The target is FHA domain-containing protein from Variovorax, and the binder is a nanobody.

Target sequence: MPQLILMDARGQVRQIPIALPSVSLGRSPSSDVVLDSKRASRAHAVIEVDGPKVFIIDMHSLNGTLVNGELIDRHQLAHGDSIEIGTVELRYVAQDQVLSEDEAMRLLTAPTLDTSAPGWDDWDYETERADVRGSLLQRSH
Starting binder sequence: QVQLQESGGGLVQPGGSLRLSCAASGSISSFFMTGWYRQPPGKQREWVATIMRSGLTDYADSVKGRFAISRDNAKNTVYLQMNDLKPEDTAVYYCNAFYEGQQSWGQGTQVTVSS

Folding the sequences together gives this model.
Amino acid sequence: MPQLILMDARGQVRQIPIALPSVSLGRSPSSDVVLDSKRASRAHAVIEVDGPKVFIIDMHSLNGTLVNGELIDRHQLAHGDSIEIGTVELRYVAQDQVLSEDEAMRLLTAPTLDTSAPGWDDWDYETERADVRGSLLQRSH
Amino acid sequence: QVQLQESGGGLVQPGGSLRLSCAASGSISSFFMTGWYRQPPGKQREWVATIMRSGLTDYADSVKGRFAISRDNAKNTVYLQMNDLKPEDTAVYYCNAFYEGQQSWGQGTQVTVSS
């Protein structure tokens, strides 16, 4: 049974199994997955299950539905796909198991892949070398 | 590992403005979410504002219309413009970002709004 892992604007994480052939997503309280985001439409998107295939369909939302950083009308979901609806980040997980909070967070924050290389850490991207930045940008950890 | 550093805090009179900065060691445009939290004296940390990778933003009701979050990808920096400051905005302000399975926090910068 595939799952959605959601993180809202406040950083709160939820795991939701896709247990129905059709799952509505939106701000409306009547949605199957209620999104806590004023930037989401009341009836924003629908996930539809067709045998082994799972699709996300934008329902003509105001701000659109993004998958892996690109606006979609209809998209077949693959494991690890990153979905943005309003100010909610979602991750599609094709696995049928409950993840720990650490595992779910790891999936949610993995870089989105539009390249031939598997997901990568691009924290060095376009800035100074990491050792110079590290000396300027210290943390308590 | 990504590090975050806040700056721009200080003492300001009611009605004044401050701009907080949060500089990151990595590419800020690659974070799924970045945002600001604050901890008022004697209270728990509370959410202030978030900016998504797409650029969409959201705010706590208490600051909406007075605060604006923005991002400059070329400088790897997220900003919090704070206008019409009130004594209840007095807090330590923390930036955070979500990346690589963890969230990262800055050290905090003190904002004091007082006559």

Every structure here is computed, and each rise or fall in binding reflects how a structure prediction model scores the variant's interface, not a laboratory measurement. Residues are numbered sequentially along each chain as shown.

### Trial 1: Q102L

Gln102 sits in the binder's CDR3. What happens when its polar side chain becomes the similarly sized but greasy leucine?

Prediction: the Q102L swap is beneficial, so this mutant becomes the baseline. The local contacts do not explain the gain: Gln102 only grazes the target's Thr109, and Leu102 does the same. The modelled binder does shift on the target, so the benefit may be indirect, but no particular new contact can be credited.

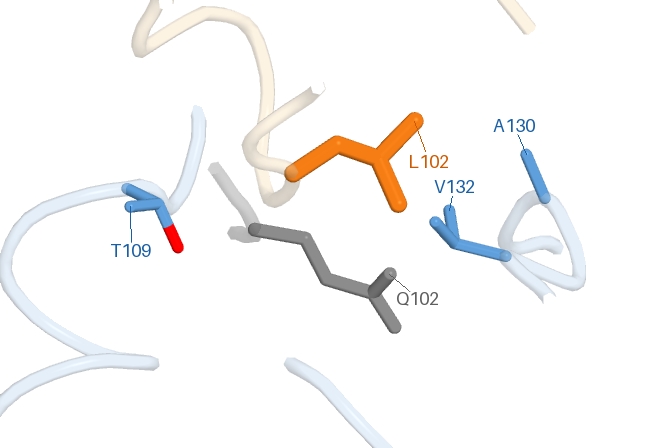
Close-up of Q102L, with the old side chain in gray, the new one in orange and the target's Thr109, Ala130 and Val132 in blue, the old binder laid onto the new pose. These views use one predicted model apiece and draw its polar contacts as dashes; the text goes by what most predictions agree on, which may be fewer bonds.

### Trial 2: D58T

The baseline now carries Leu102. In CDR2, Asp58 is negatively charged; threonine is neutral and slightly smaller. How does the D58T swap fare?

Prediction: strongly deleterious, and the baseline stands. Asp58 packs against the target's Thr87, whereas Thr58 merely skims Ala9. The model also places the binder differently, so the damage reaches beyond one side chain. A fair inference is that losing the charge and the Thr87 contact both hurt, though this mutant cannot separate them.

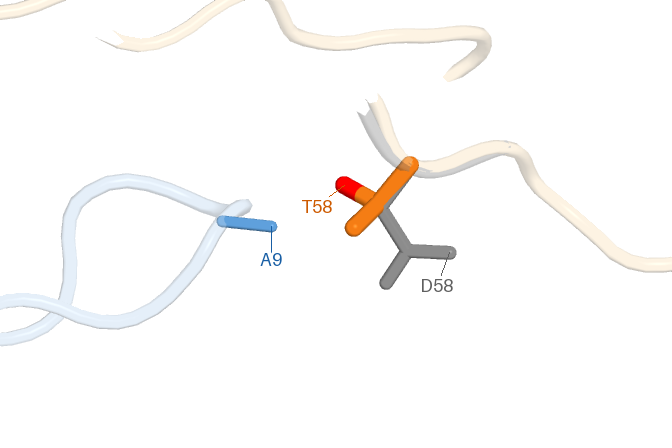
Close-up of D58T with the target's Ala9, the old binder laid onto the new pose.

### Trial 3: F98N

Phe98 is a large aromatic residue in CDR3. Would the much smaller, polar asparagine serve better or worse there?

Prediction: the F98N mutant outperforms the baseline in silico and replaces it. This is surprising from the contacts alone, because Phe98 packs on the target's Met7 and Thr109, while Asn98 touches both only lightly. The binder shifts as well. Perhaps a compact polar side chain suits this spot better than a bulky aromatic one, but the listed contacts do not show why.

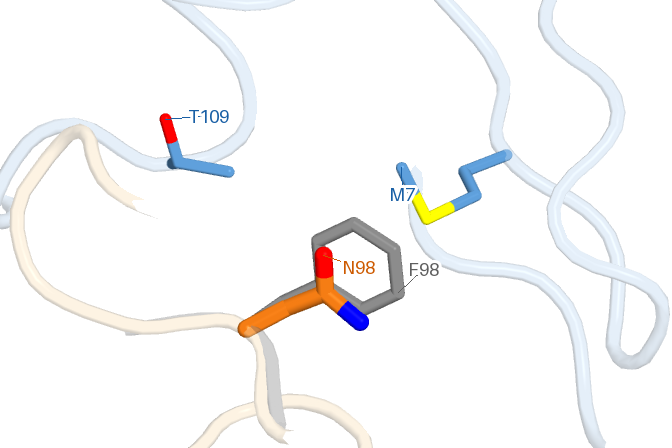
Close-up of F98N with the target's Met7 and Thr109, the old binder laid onto the new pose.

### Trial 4: L56Q

The baseline now holds Leu102 and Asn98. Leu56, in CDR2, is hydrophobic; glutamine is about as large but can form hydrogen bonds. Does the L56Q swap help?

Prediction: this mutant is inferior by the score, and the baseline is kept. Leu56 packs on the target's Arg39, Asn63 and Gly86. Gln56 gains a hydrogen bond to Arg39 and still packs on Gly86, but its contact with Asn63 is gone. The likely lesson is that one new polar bond does not repay the lost hydrophobic packing.

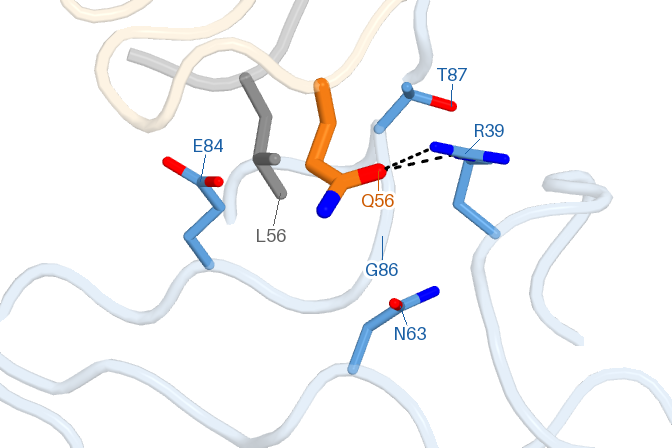
Close-up of L56Q with the target's Arg39, Asn63, Glu84, Gly86 and Thr87.

### Trial 5: M33R

Met33 is an uncharged, flexible residue in CDR1. Suppose it becomes arginine, longer and positively charged: what does the model make of it?

Prediction: the modelled interface deteriorates, so M33R is not carried forward. Met33 packs on the target's Met7 and Asp8. Arg33 looks busier, with side-chain hydrogen bonds to the backbone of Met7, Asp8 and Ala9 and packing on Met7 and Ala9. Meanwhile the neighbouring Phe32 loses its packing on Glu89 and Leu108. The larger side chain may gain its own bonds at the neighbour's expense.

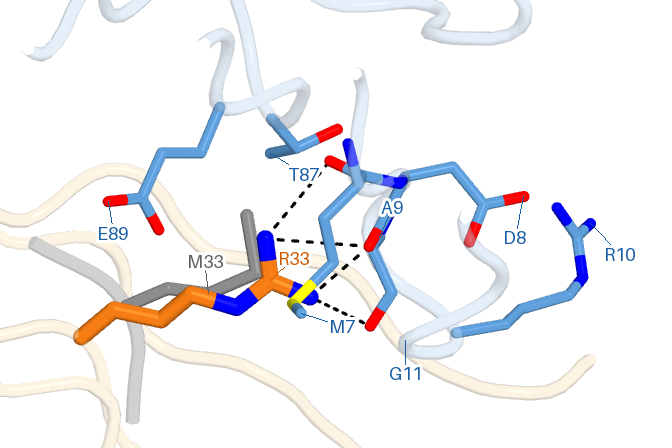
Close-up of M33R with the target's Met7, Asp8, Ala9, Arg10, Gly11, Thr87 and Glu89, the old binder laid onto the new pose.

### Trial 6: N98V

Position 98 in CDR3 comes up again. Asparagine is polar, valine compact and hydrophobic. Which does the model prefer?

Prediction: it prefers asparagine; N98V is deleterious and the baseline remains. Val98 packs on the target's Met7, firmer contact than Asn98's light touches on Met7 and Thr109. Elsewhere, Met33 no longer packs on Asp8, and Ser54 loses its backbone hydrogen bond to Glu84. Polarity may matter more here than hydrophobic contact with Met7.

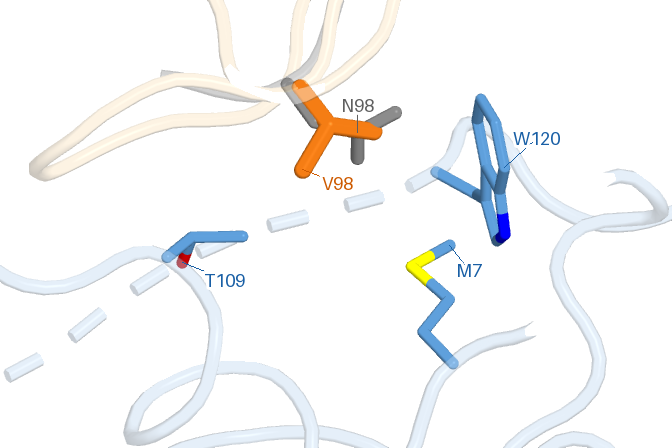
Close-up of N98V with the target's Met7, Thr109 and Trp120, the old binder laid onto the new pose.

### Trial 7: F32R

The target has an acidic residue, Glu89, near the binder's CDR1. Could a positively charged arginine at position 32 do better than the aromatic Phe32?

Prediction: no, F32R underperforms in silico and the baseline holds. Phe32 packs on Glu89, Leu108 and Thr109. Arg32 forms a salt bridge with Glu89 and a hydrogen bond to Ser82, and packs on both, but abandons Leu108 and Thr109. It also lies near Arg91, which has the same charge. Met33 gains packing on Glu89. The attraction to Glu89 apparently fails to offset the lost aromatic packing and the nearby repulsion.

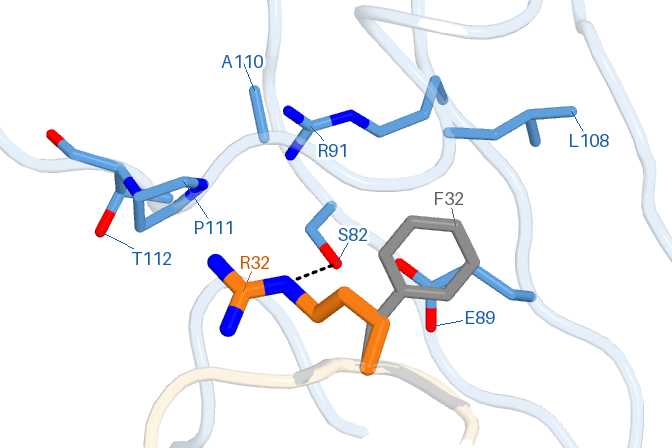
Close-up of F32R with the target's Ser82, Glu89, Arg91, Leu108, Ala110, Pro111 and Thr112, the old binder laid onto the new pose.

### Trial 8: S54Q

Ser54 is a small polar residue in CDR2. Glutamine is also polar, but longer. Is polarity enough to make the S54Q swap acceptable?

Prediction: a large loss, leaving the baseline in place. Ser54 hydrogen-bonds to the target's Glu84 through both its side chain and its backbone, and packs on Leu66. Gln54 keeps only the Leu66 packing, and the binder sits differently in the model. The extra length probably suits this spot poorly, even though the side chain can still form hydrogen bonds.

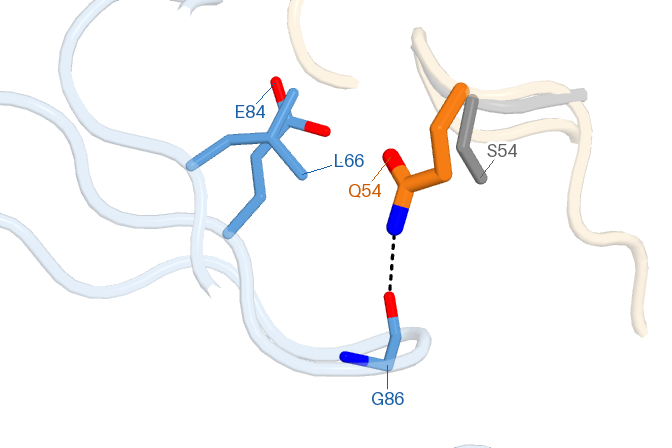
Close-up of S54Q with the target's Leu66, Glu84 and Gly86, the old binder laid onto the new pose.

### Trial 9: S30G

Ser30 lies in CDR1. What follows from removing its small polar side chain altogether, leaving glycine?

Prediction: S30G is strongly deleterious, and the baseline is unchanged. Neither Ser30 nor Gly30 has a steady contact with the target, so any effect must be indirect. In the shifted pose, Phe32 loses Leu108, Met52 loses Glu89 and Asp58 loses Thr87. These losses fit the poor result, but the contacts do not reveal how position 30 causes them.

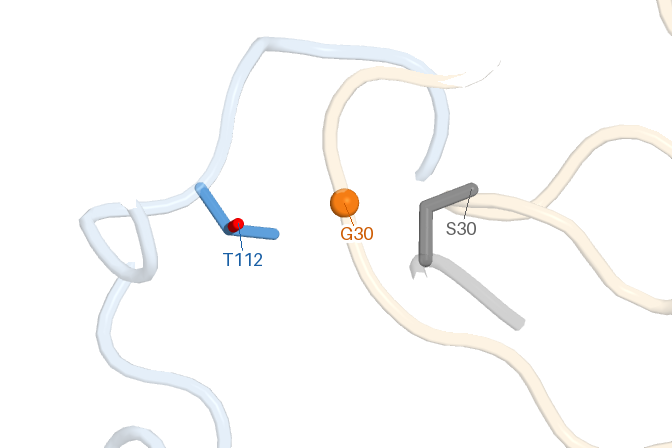
Close-up of S30G with the target's Thr112, the old binder laid onto the new pose.

### Trial 10: T57F

Thr57, in CDR2, is fairly small and polar. Can the site take a large aromatic phenylalanine?

Prediction: the T57F mutant is far inferior by the score, so the baseline stays. The position's own bond survives: the residue's backbone hydrogen-bonds to the target's Arg39 before and after. The losses lie elsewhere, as Phe32 leaves Leu108, Met52 leaves Glu89 and Asp58 leaves Thr87. The much bulkier side chain may push the binder out of its favoured placement.

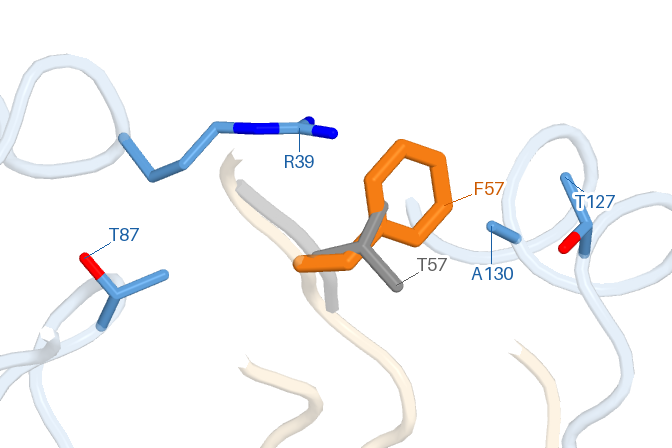
Close-up of T57F with the target's Arg39, Thr87, Thr127 and Ala130, the old binder laid onto the new pose.

### Trial 11: F32W

Back in CDR1, tryptophan would keep position 32 aromatic while making it larger. Is F32W a fair exchange?

Prediction: it brings a loss, and Phe32 stays in the baseline. Trp32 has no steady contact with the target, so the packing of Phe32 on Glu89, Leu108 and Thr109 disappears. Met52 also loses Glu89, and Asp58 loses Thr87. Aromatic character alone seems insufficient; tryptophan's greater size may be what this site cannot accommodate.

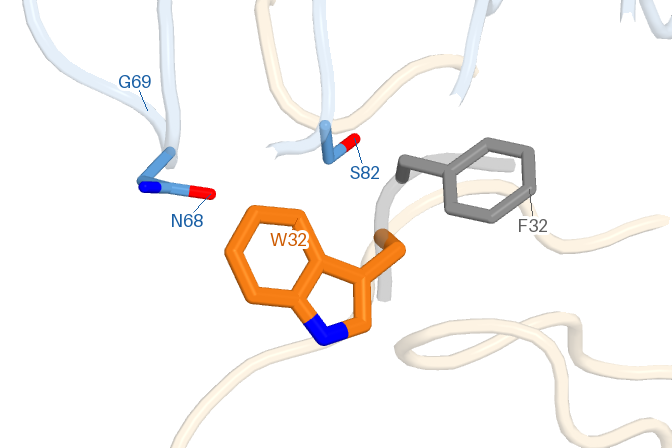
Close-up of F32W with the target's Asn68, Gly69 and Ser82, the old binder laid onto the new pose.

### Trial 12: N98L

Leucine is larger than valine and just as hydrophobic. How does it compare with Asn98 in CDR3?

Prediction: N98L is deleterious, so asparagine is retained. Leu98 packs on both Met7 and Thr109 of the target, where Asn98 only brushes them. Met33 gains Glu89 but loses Asp8, while Phe32 gives up Leu108 and Asp58 gives up Thr87. Better hydrophobic packing at position 98 may come at the cost of contacts across the rest of the interface.

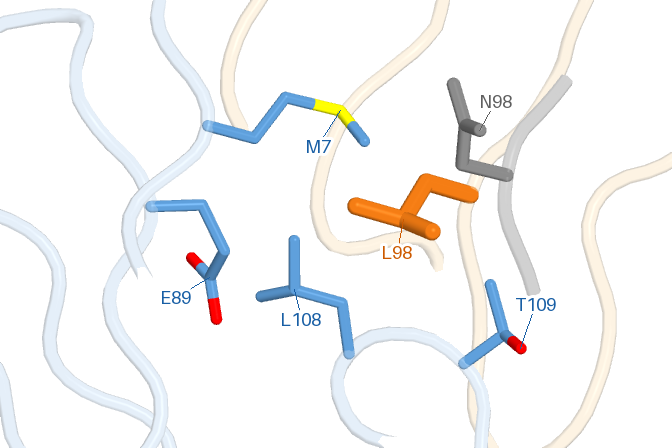
Close-up of N98L with the target's Met7, Glu89, Leu108 and Thr109.

### Trial 13: Q103R

Gln103 is a neutral polar residue near the end of CDR3. What does a longer, positively charged arginine do there?

Prediction: the interface is computed to be worse, and the baseline persists. Gln103 lightly touches the target's Met105 and Thr109; Arg103 packs on Met7 instead, with the binder placed differently. The added charge and bulk may disfavour the original placement, but the contacts alone do not settle the cause.

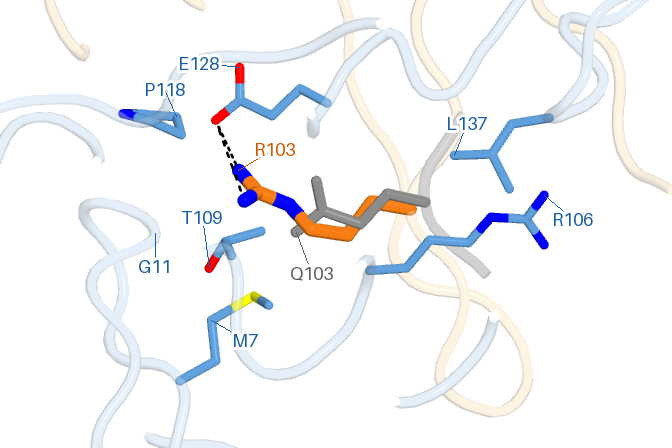
Close-up of Q103R with the target's Met7, Gly11, Arg106, Thr109, Pro118, Glu128 and Leu137, the old binder laid onto the new pose.

### Trial 14: R53T

Arg53 is a long, positively charged residue in CDR2. Would a short, neutral threonine do its job?

Prediction: R53T produces a large loss and is set aside. Arg53 makes only light contacts, but they span the target's Asn68, Gly69, Ser82 and Glu84. Thr53 reaches Glu84 alone, and lightly. Arginine's length and its positive charge near the acidic Glu84 plausibly both contribute.

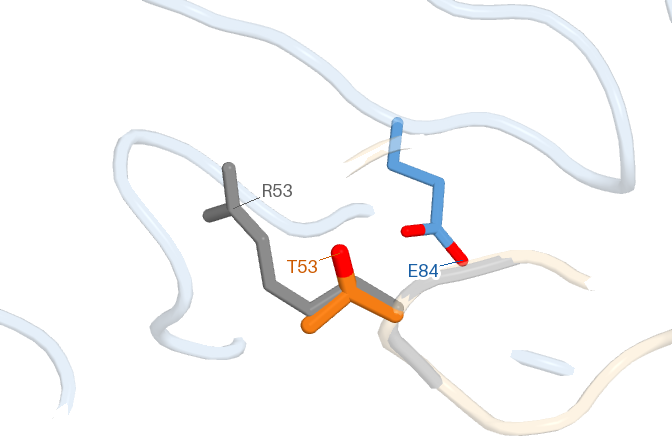
Close-up of R53T with the target's Glu84, the old binder laid onto the new pose.

### Trial 15: E100N

Glu100, in CDR3, carries a negative charge. Asparagine is shorter and neutral. How does the E100N swap score?

Prediction: below the baseline, which therefore stays. Glu100 packs on the target's Pro111, while Asn100 only grazes Arg91. Phe32 trades Leu108 for Ser82, Met33 gains Val88 and Glu89, and Met52 loses Glu89. The shorter side chain may be unable to maintain the Pro111 contact, and the gains elsewhere do not compensate.

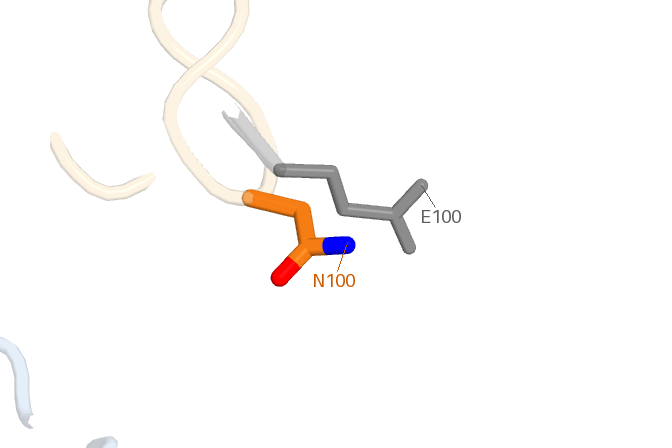
Close-up of E100N, the old binder laid onto the new pose, with no target residue close enough to be drawn.

### Trial 16: G26V

Gly26 sits at the start of CDR1 and has no side chain beyond a hydrogen. What does adding valine's branched bulk do?

Prediction: G26V is strongly deleterious and is not adopted. Neither residue steadily touches the target. At the interface, Phe32 swaps Leu108 for Ser82, Met33 picks up Val88 and Glu89, and Met52 drops Glu89. The added bulk may disturb CDR1 from a distance, an inference the contacts permit but do not prove.

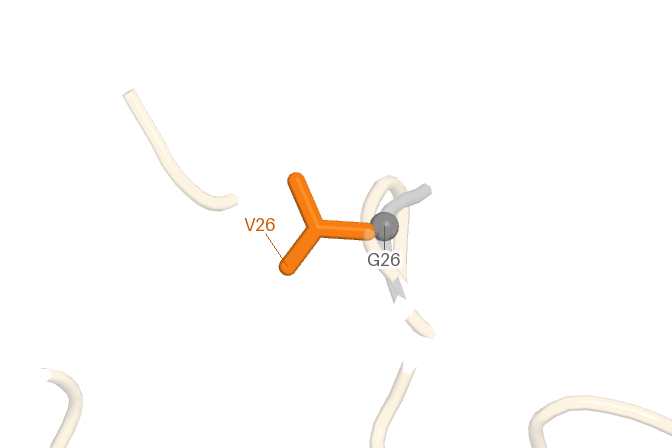
Close-up of G26V, the old binder laid onto the new pose, with no target residue close enough to be drawn.

### The final design

The best design overall is the baseline set in trial 3, carrying Q102L and F98N. It is predicted to be superior to the starting design.

Final binder sequence: QVQLQESGGGLVQPGGSLRLSCAASGSISSFFMTGWYRQPPGKQREWVATIMRSGLTDYADSVKGRFAISRDNAKNTVYLQMNDLKPEDTAVYYCNANYEGLQSWGQGTQVTVSS

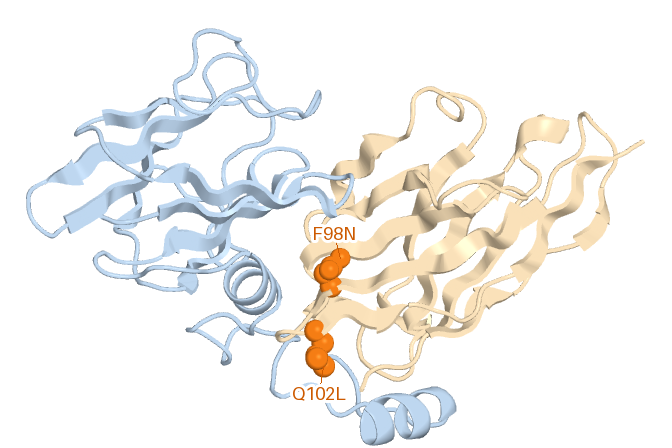
The whole final complex, with the target in pale blue, the binder in pale orange and the side chains that differ from the start as orange spheres.

### What this target wants from a binder

The predictions favor an aromatic side chain of phenylalanine's size at position 32, packed on the target's Glu89, Leu108 and Thr109. Arginine's salt bridge and tryptophan's larger ring system both score worse. At position 33, methionine beats arginine despite the latter's extra hydrogen bonds.

In CDR2, they favor hydrophobic Leu56 against Arg39, Asn63 and Gly86, small polar Ser54 bonded to Glu84, and Asp58 beside Thr87. Long, positive Arg53 is worth keeping though its contacts are light, and a bulky aromatic at position 57 is best avoided.

In CDR3, asparagine at position 98 outscores phenylalanine, valine and leucine, so more packing there is not better. Leucine is favored over glutamine at 102 for reasons the contacts leave open. Glu100 and Gln103 are preferred to the single alternatives tried.

Some contacts were never tested by a swap: Tyr37 bonds to the backbone of Arg10, Trp47 and Thr50 to that of Ala9, and Gly101 to Thr109. Keeping them is sensible, but their importance is unproven. Lys64 lies near the target's Lys38, a like-charge pairing that also remains untested.

Finally, residues away from the interface matter too: changing Ser30 or Gly26 is predicted to be costly, though neither steadily touches the target. A new bond or tighter local packing is therefore a poor guide unless the rest of the interface holds.